The target is a bacterial L-rhamnose mutarotase, an enzyme that interconverts the α and β forms of the sugar L-rhamnose. The binder is a helical miniprotein of 92 residues.

Target sequence: MTRVCFTLQVDPAKLDAYREAHAAVWPEMLRALADTGWHDYRLFLRPDGLLVGILETEDFAAAQEAMARTEVNARWQAAMAGFFPSLGEARPDQGMVVLDQVFHLEEQLG

Starting binder sequence: SFYREQARKIFGILIAKIERTYKEGDYDNYGDYLSLFLFQLVASKKDGSISEEAVREYNSRFLSFLAIYIEGSDDEKLIEKLKRVFEEEIAS

In silico complex, binder last:
Amino acid sequence: MTRVCFTLQVDPAKLDAYREAHAAVWPEMLRALADTGWHDYRLFLRPDGLLVGILETEDFAAAQEAMARTEVNARWQAAMAGFFPSLGEARPDQGMVVLDQVFHLEEQLG
Amino acid sequence: SFYREQARKIFGILIAKIERTYKEGDYDNYGDYLSLFLFQLVASKKDGSISEEAVREYNSRFLSFLAIYIEGSDDEKLIEKLKRVFEEEIAS
């Protein structure tokens, strides 16, 4: 398992609607995420629209590829497209900026 | 089930947000909530989390909300997307 952290930018004018979209995510979408290797997956939203995603996975590229093949993800990305105008035609699941981990306390504690 | 209860709650929340933004004249947020309403309706119809009676009710509600949006908004791109998704996923 590897910890992954990524960012996206949500339209700051649409933060409340973005939050509402995640209040009860579709069961088919939740199942697809779980089945394609997205574990302990959390999204955090800064007031200016910076979106931070954190998860554990064995292979993030493989998890993204498997998720991209699902029909439910195609529908979810269509529902989310209006929240990410800075991506233009790129889908949100293809525009993630993966961050480097620079510190892990328990790793150094031993 | 938990999801059936959550689906009913989210539809209630979205309707309230649409009605509130209408009263406030805030068609930008109205359009966002209307879009979420439609995509939630598509998902709930597909997974059976709402009854066929509820689907018919929410179809009618969506069309009423869309008619208001068309008259009040200049966002032609969103209007066209909403019409297309409804025709392809609900009305087909």
């Amino acid at each position: 398992m590897t910890r992954v952290c990524f960012t996206l930018q949500v339209d700051p004018a649409k933060l409340d609607a973005y939050r509402e979209a995640h209040a009860a995510v579709w069961p088919e979408m939740l199942r697809a995420l779980a089945d394609t290797g997205w574990h302990d997956y959390r999204l955090f939203l800064r007031p200016d629209g910076l979106l931070v995603g954190i998860l554990e996975t064995e292979d993030f590229a493989a998890a993204q590829e498997a998720m991209a093949r699902t029909e439910v993800n195609a529908r979810w990305q269509a529902a989310m497209a209006g929240f990410f105008p800075s991506l233009g035609e790129a889908r949100p699941d293809q525009g993630m900026v993966v961050l480097d981990q620079v510190f892990h306390l328990e790793e150094q504690l031993g | 089930s938990f999801y059936r209860e959550q689906a009913r709650k989210i539809f209630g929340i979205l309707i309230a947000k649409i009605e509130r933004t209408y009263k406030e004249g805030d068609y930008d947020n109205y359009g966002d909530y209307l879009s979420l309403f439609l995509f939630q309706l598509v998902a709930s119809k597909k997974d059976g989390s709402i009854s066929e009676e509820a689907v018919r009710e929410y179809n009618s509600r969506f069309l009423s909300f869309l008619a208001i949006y068309i008259e009040g908004s200049d966002d032609e791109k969103l209007i066209e997307k909403l019409k297309r998704v409804f025709e392809e996923e609900i009305a087909s």

The site on the target is mostly helical and comprises two stretches. One runs from Ala13 to Arg31 and mixes charged residues with alanines, Trp26 and Pro27; the other runs from Glu71 to Phe83. All structures described here are modelled, so every effect on binding is a prediction rather than a measurement. Each variant is made from, and compared with, the template, meaning the best design up to that point.

## Ile15Val

Ile15, in helix 1 of the binder, has no steady contact with the target. The Ile15Val variant's predicted grip is about as tight as before. Valine makes no steady contact either, so the lost methyl group probably matters little, and the starting design remains the template.

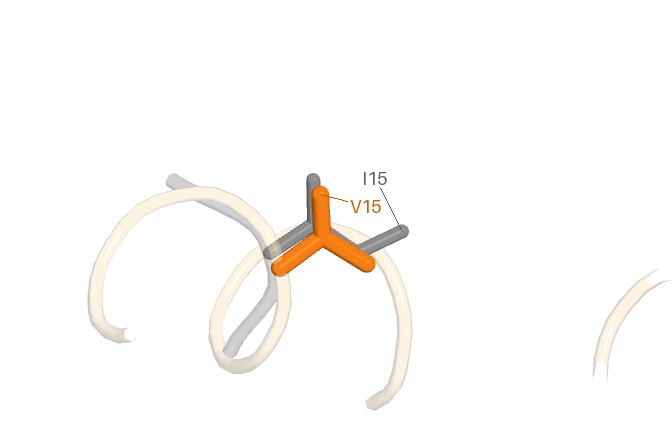
Ile15Val, with no target residue near enough to draw; close-ups show the old side chain in gray, the new one in orange and target residues in blue. Each close-up shows one of several predicted models, with close polar atoms joined by dashes; the text follows the consensus of the predictions, so the two can differ.

## Ser35Asn and Asp47Glu

Both mutations lie in binder helix 2, where Ser35 has no lasting target contact and Asp47 only grazes the target's Pro27. The variant is predicted to engage the target far more strongly than the template does, and both mutations are carried forward.

Asn35 forms a hydrogen bond to the backbone of target Ala79. Glu47 rests on target Pro27, hydrogen-bonds to the backbone of Glu28 and forms a salt bridge with Arg31. Each longer side chain seems to span a gap that its predecessor could not, but this variant alone cannot apportion the credit.

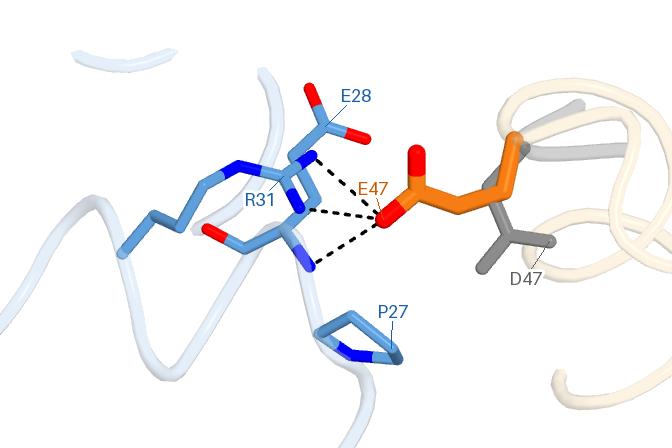
Asp47Glu beside target Pro27, Glu28 and Arg31.

## Phe39Trp and Glu47Tyr

Phe39, in binder helix 2, packs against target Trp26, Ala78 and Ala79, while Glu47 contacts target Pro27, Glu28 and Arg31. With Phe39Trp and Glu47Tyr in place, the binder is expected to bind far worse, and neither is kept.

Trp39 retains the phenylalanine's partners and adds target Arg75, which also gains a salt bridge with binder Glu89. Tyr47 lies against target Glu28 and Val72 but loses the glutamate's polar bonds. The added contacts evidently do not compensate, perhaps because one or both of the bulky rings fit poorly.

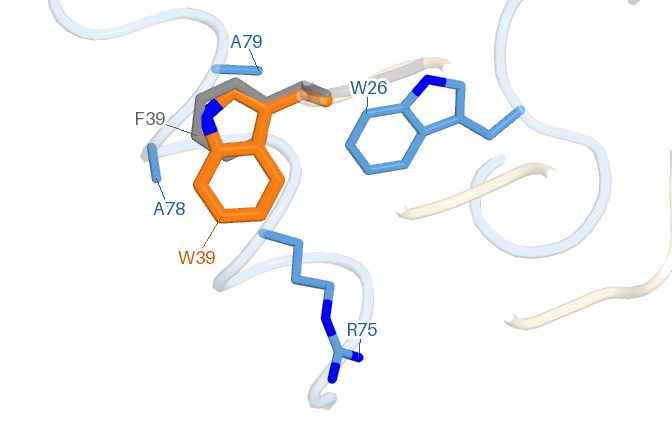
Phe39Trp among target Trp26, Arg75, Ala78 and Ala79.

## Phe39Leu

Leucine here replaces the binder ring that lies against target Trp26, Ala78 and Ala79. Put simply, Phe39Leu is predicted to make the binder stick far less tightly. The modelled complex has no reliable arrangement, so new contacts cannot be assigned. Leucine is hydrophobic but lacks a broad, flat face, which this patch may require. The template keeps Phe39.

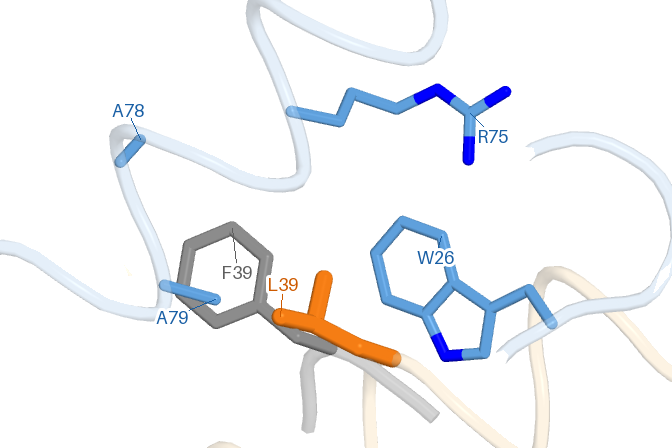
Phe39Leu with target Trp26, Arg75, Ala78 and Ala79.

## Ile13Lys and Gln40Phe

Ile13, in binder helix 1, brushes target Glu20, and Gln40, in helix 2, brushes target Trp26. On this prediction, Ile13Lys and Gln40Phe together would make binding little different.

Lys13 forms a salt bridge with Glu20, Phe40 packs against Trp26, and binder Tyr3 gains contacts with target Ala24 and Trp26. These favorable-looking contacts do not explain the unchanged outcome, and the pair is not retained.

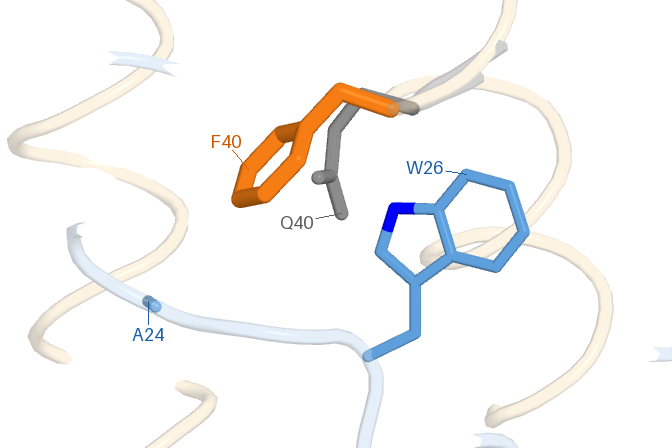
Gln40Phe near target Ala24 and Trp26.

## Phe39Ile

This mutation puts a β-branched side chain where the binder's phenylalanine meets target Trp26, Ala78 and Ala79. The Phe39Ile variant's computed grip is far looser than before. As with leucine, the binder cannot be placed with confidence. Both aliphatic replacements suggest that shape matters here as well as hydrophobicity, and Phe39 stays.

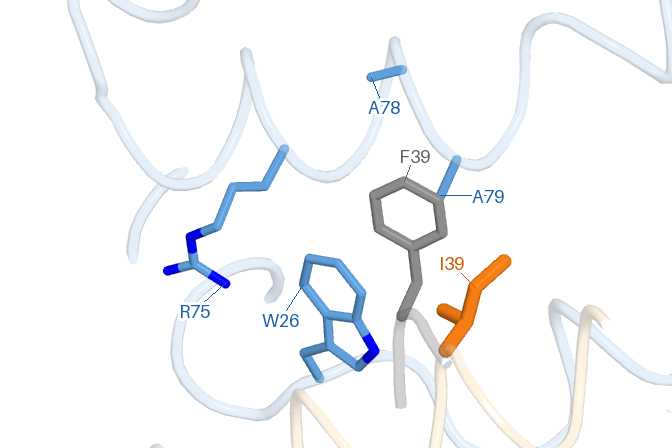
Phe39Ile with target Trp26, Arg75, Ala78 and Ala79.

## Lys46Glu

Lys46, in binder helix 2, lies against target Arg75, bringing two positive charges close together. The Lys46Glu variant is predicted to engage the target less strongly than the template does.

Although the charges are now complementary, Glu46 scarcely reaches Arg75 and forms no salt bridge. The packing of lysine's long side chain may be worth more than the repulsion costs, and the template retains it.

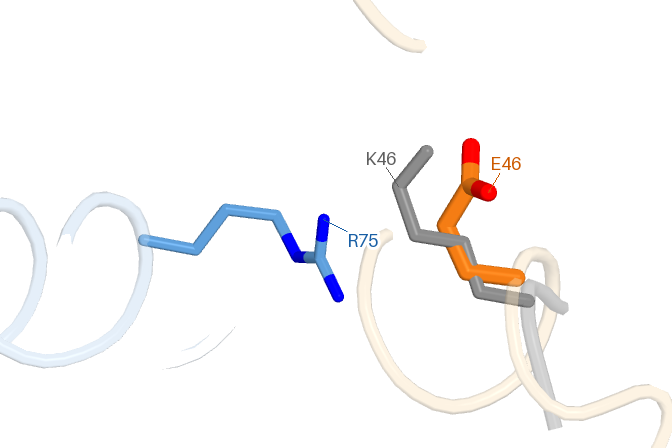
Lys46Glu beside target Arg75.

## Asn35His

Binder Asn35 hydrogen-bonds to the backbone of target Ala79. With Asn35His in place, the binder is expected to bind far worse. No dependable binding geometry emerges, so the reason is uncertain, but the larger, rigid imidazole may be unable to donate a hydrogen bond from where the amide does. Asn35 is kept.

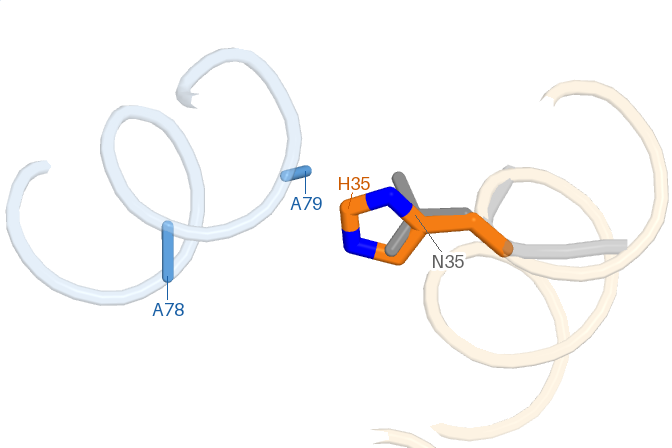
Asn35His near target Ala78 and Ala79.

## Glu47Asp

This mutation restores the starting residue at binder position 47, where glutamate contacts target Pro27, Glu28 and Arg31. Put simply, Glu47Asp leaves the modelled binder sticking much as before, and the template keeps Glu47.

Asp47 only skims Pro27, having lost both the hydrogen bond and the salt bridge, so those bonds appear to contribute little. Because this variant differs from the starting design only by Ser35Asn, it also points to Asn35 as the main source of the earlier large gain.

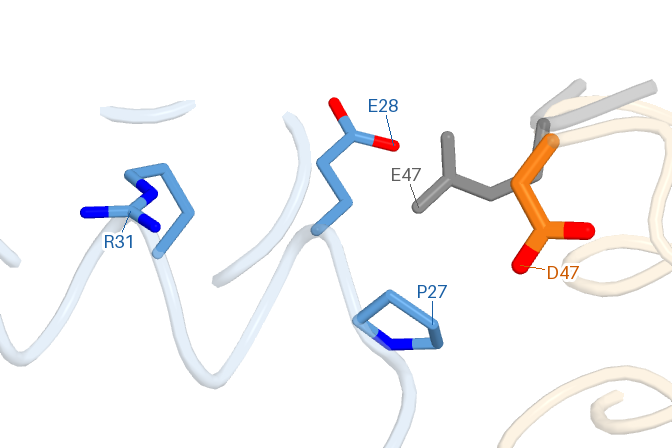
Glu47Asp beside target Pro27, Glu28 and Arg31.

## Ile13Arg

Binder Ile13 offers only a marginal, nonpolar contact to the acidic Glu20 of the target. On this prediction, Ile13Arg would make binding stronger, and the variant becomes the template.

Arg13 both packs against Glu20 and forms a salt bridge with it. Nearby, target Asp16 gains a salt bridge with binder Lys17 and a hydrogen bond with binder Tyr33. Lysine at position 13 also pairs with Glu20, yet brings no gain alongside Gln40Phe. Arginine's advantage may therefore lie in the extra packing and neighboring bonds more than in charge alone.

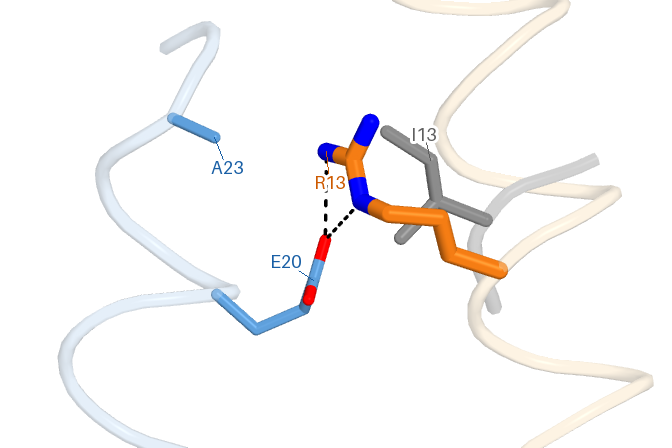
Ile13Arg with target Glu20 and Ala23.

## Asn29Glu and Lys81Leu

Asn29, in binder helix 2, lightly touches target Ala13, while Lys81, in helix 4, hydrogen-bonds to the backbone of target Ala78. The double variant's predicted grip is not appreciably tighter or looser than before, and the template is unchanged.

Glu29 sits near the like charge of target Asp16, and Leu81 only grazes Ala78. The bonds from binder Lys17 and Tyr33 to Asp16 disappear, as does the bridge from binder Glu47 to target Arg31. The contacts do not explain why these losses are tolerated.

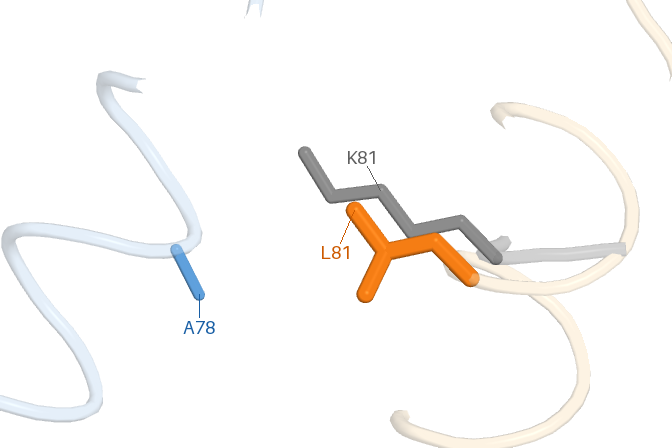
Lys81Leu beside target Ala78.

## Leu14Ala and Lys46Met

Leu14, in binder helix 1, makes slight contact with target Glu20, and Lys46 lies against target Arg75. The variant carrying Leu14Ala and Lys46Met is predicted to engage the target far less strongly than the template does, and is set aside.

Met46 preserves the packing against Arg75 without the like charge, but Ala14 has no steady target contact, and binder Lys17 and Tyr33 lose their bonds to target Asp16. Since the preceding variant tolerates losing those bonds, the cause may be the missing leucine bulk, the missing lysine, or both.

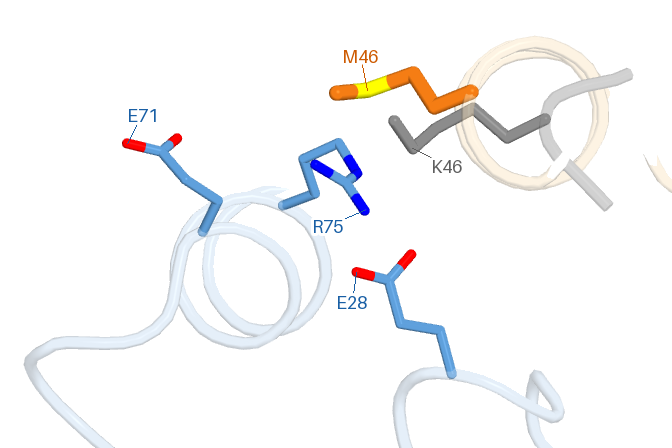
Lys46Met with target Glu28, Glu71 and Arg75.

## Lys46Leu

Here the binder lysine next to target Arg75 is replaced on its own. With Lys46Leu in place, the binder is expected to bind worse, so Lys46 again stays.

Leu46 still packs against Arg75 and the repulsion is gone, so direct contacts do not account for the loss. Glutamate, methionine and leucine all remove a positive charge, which might suit the wider surroundings, including target Glu28 and Glu71.

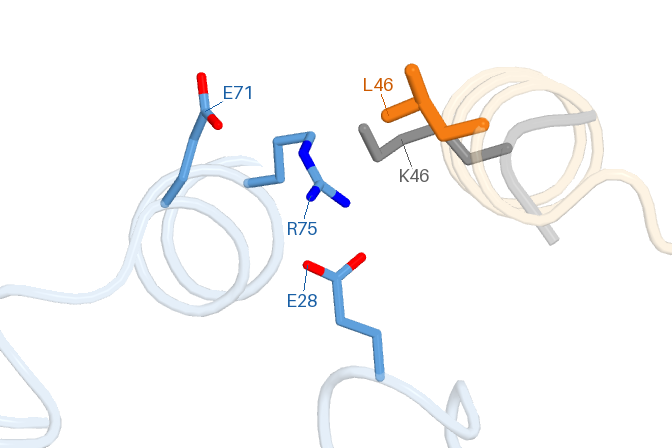
Lys46Leu with target Glu28, Glu71 and Arg75.

## Ile10Thr

Ile10, in binder helix 1, rests against target Ala24. Put simply, Ile10Thr is predicted to make the binder stick far more tightly, and it joins the template.

Thr10 makes only glancing contact with target Glu20 and Ala24, and binder Glu47 no longer sits close to the like-charged target Glu28. These modest changes do not readily explain so large a gain. A smaller, more polar residue may allow the helix to settle better against the target.

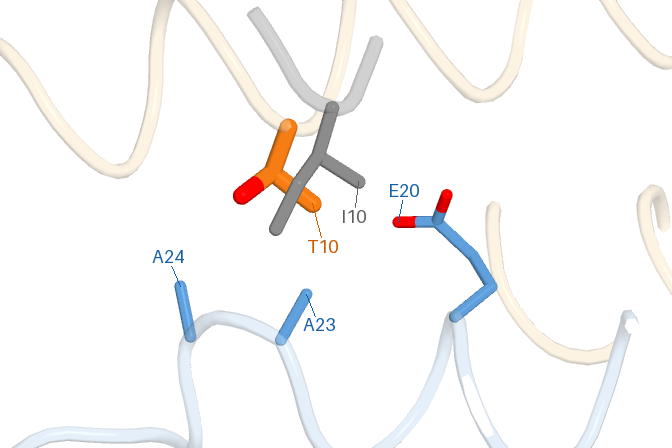
Ile10Thr near target Glu20, Ala23 and Ala24.

## Gln6Val and Lys17Asn

In binder helix 1, Gln6 packs against target Ala24, and Lys17 forms salt bridges with target Asp16 and Glu20. On this prediction, Gln6Val and Lys17Asn would leave binding about the same, and neither is carried forward.

Val6 only just reaches Ala24, and Asn17 only just reaches Glu20. Binder Tyr33 gains packing against Glu20, while binder Glu47 hydrogen-bonds to the backbone of target Glu28 but also approaches its charge. Either these shifts offset the losses, or the lost contacts contribute little.

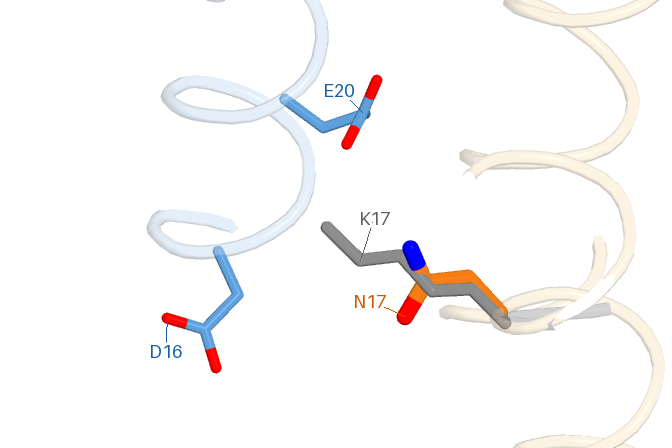
Lys17Asn beside target Asp16 and Glu20.

## Tyr3Phe

Tyr3, near the start of binder helix 1, lies against target Pro27. The Tyr3Phe variant's modelled grip is essentially unchanged. Phe3 makes the same contact, suggesting that the ring provides the packing and the hydroxyl is dispensable. The template keeps Tyr3.

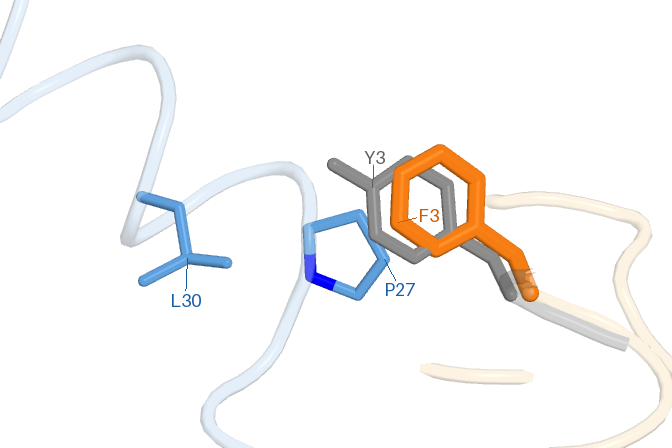
Tyr3Phe with target Pro27 and Leu30.

## The final design and what the predictions favor

The best design carries Ile10Thr, Ile13Arg, Ser35Asn and Asp47Glu. It is predicted to bind far better than the starting design, and its interface is modelled with confidence.

Final binder sequence: SFYREQARKTFGRLIAKIERTYKEGDYDNYGDYLNLFLFQLVASKKEGSISEEAVREYNSRFLSFLAIYIEGSDDEKLIEKLKRVFEEEIAS

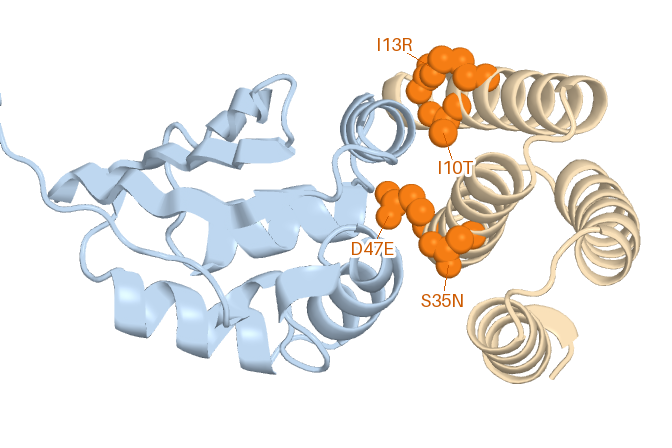
The final complex, with the target in pale blue, the binder in pale orange and the side chains that differ from the start as orange spheres.

The predictions favor a binder anchored by helix 2, with asparagine at position 35 bonding to the backbone of target Ala79 and phenylalanine at position 39 against target Trp26, Ala78 and Ala79. Lysine is preferred at position 46 despite its proximity to target Arg75. Binder Asp32, Tyr33, Leu36 and Ala43 complete this face, although no variant tests them. On helix 1, the predictions favor arginine at position 13, paired with target Glu20, and the smaller, polar threonine over isoleucine at position 10.

Other binder positions appear more permissive. Position 47 accepts either acidic residue and position 3 either tyrosine or phenylalanine, while positions 6, 17, 29, 40 and 81 tolerate the paired mutations examined. The predictions disfavor leucine or isoleucine at 39, histidine at 35, and glutamate or leucine at 46, as well as Phe39Trp combined with Glu47Tyr and Leu14Ala combined with Lys46Met. Overall, they reward a precise fit at a few positions more consistently than added contacts or simple charge matching.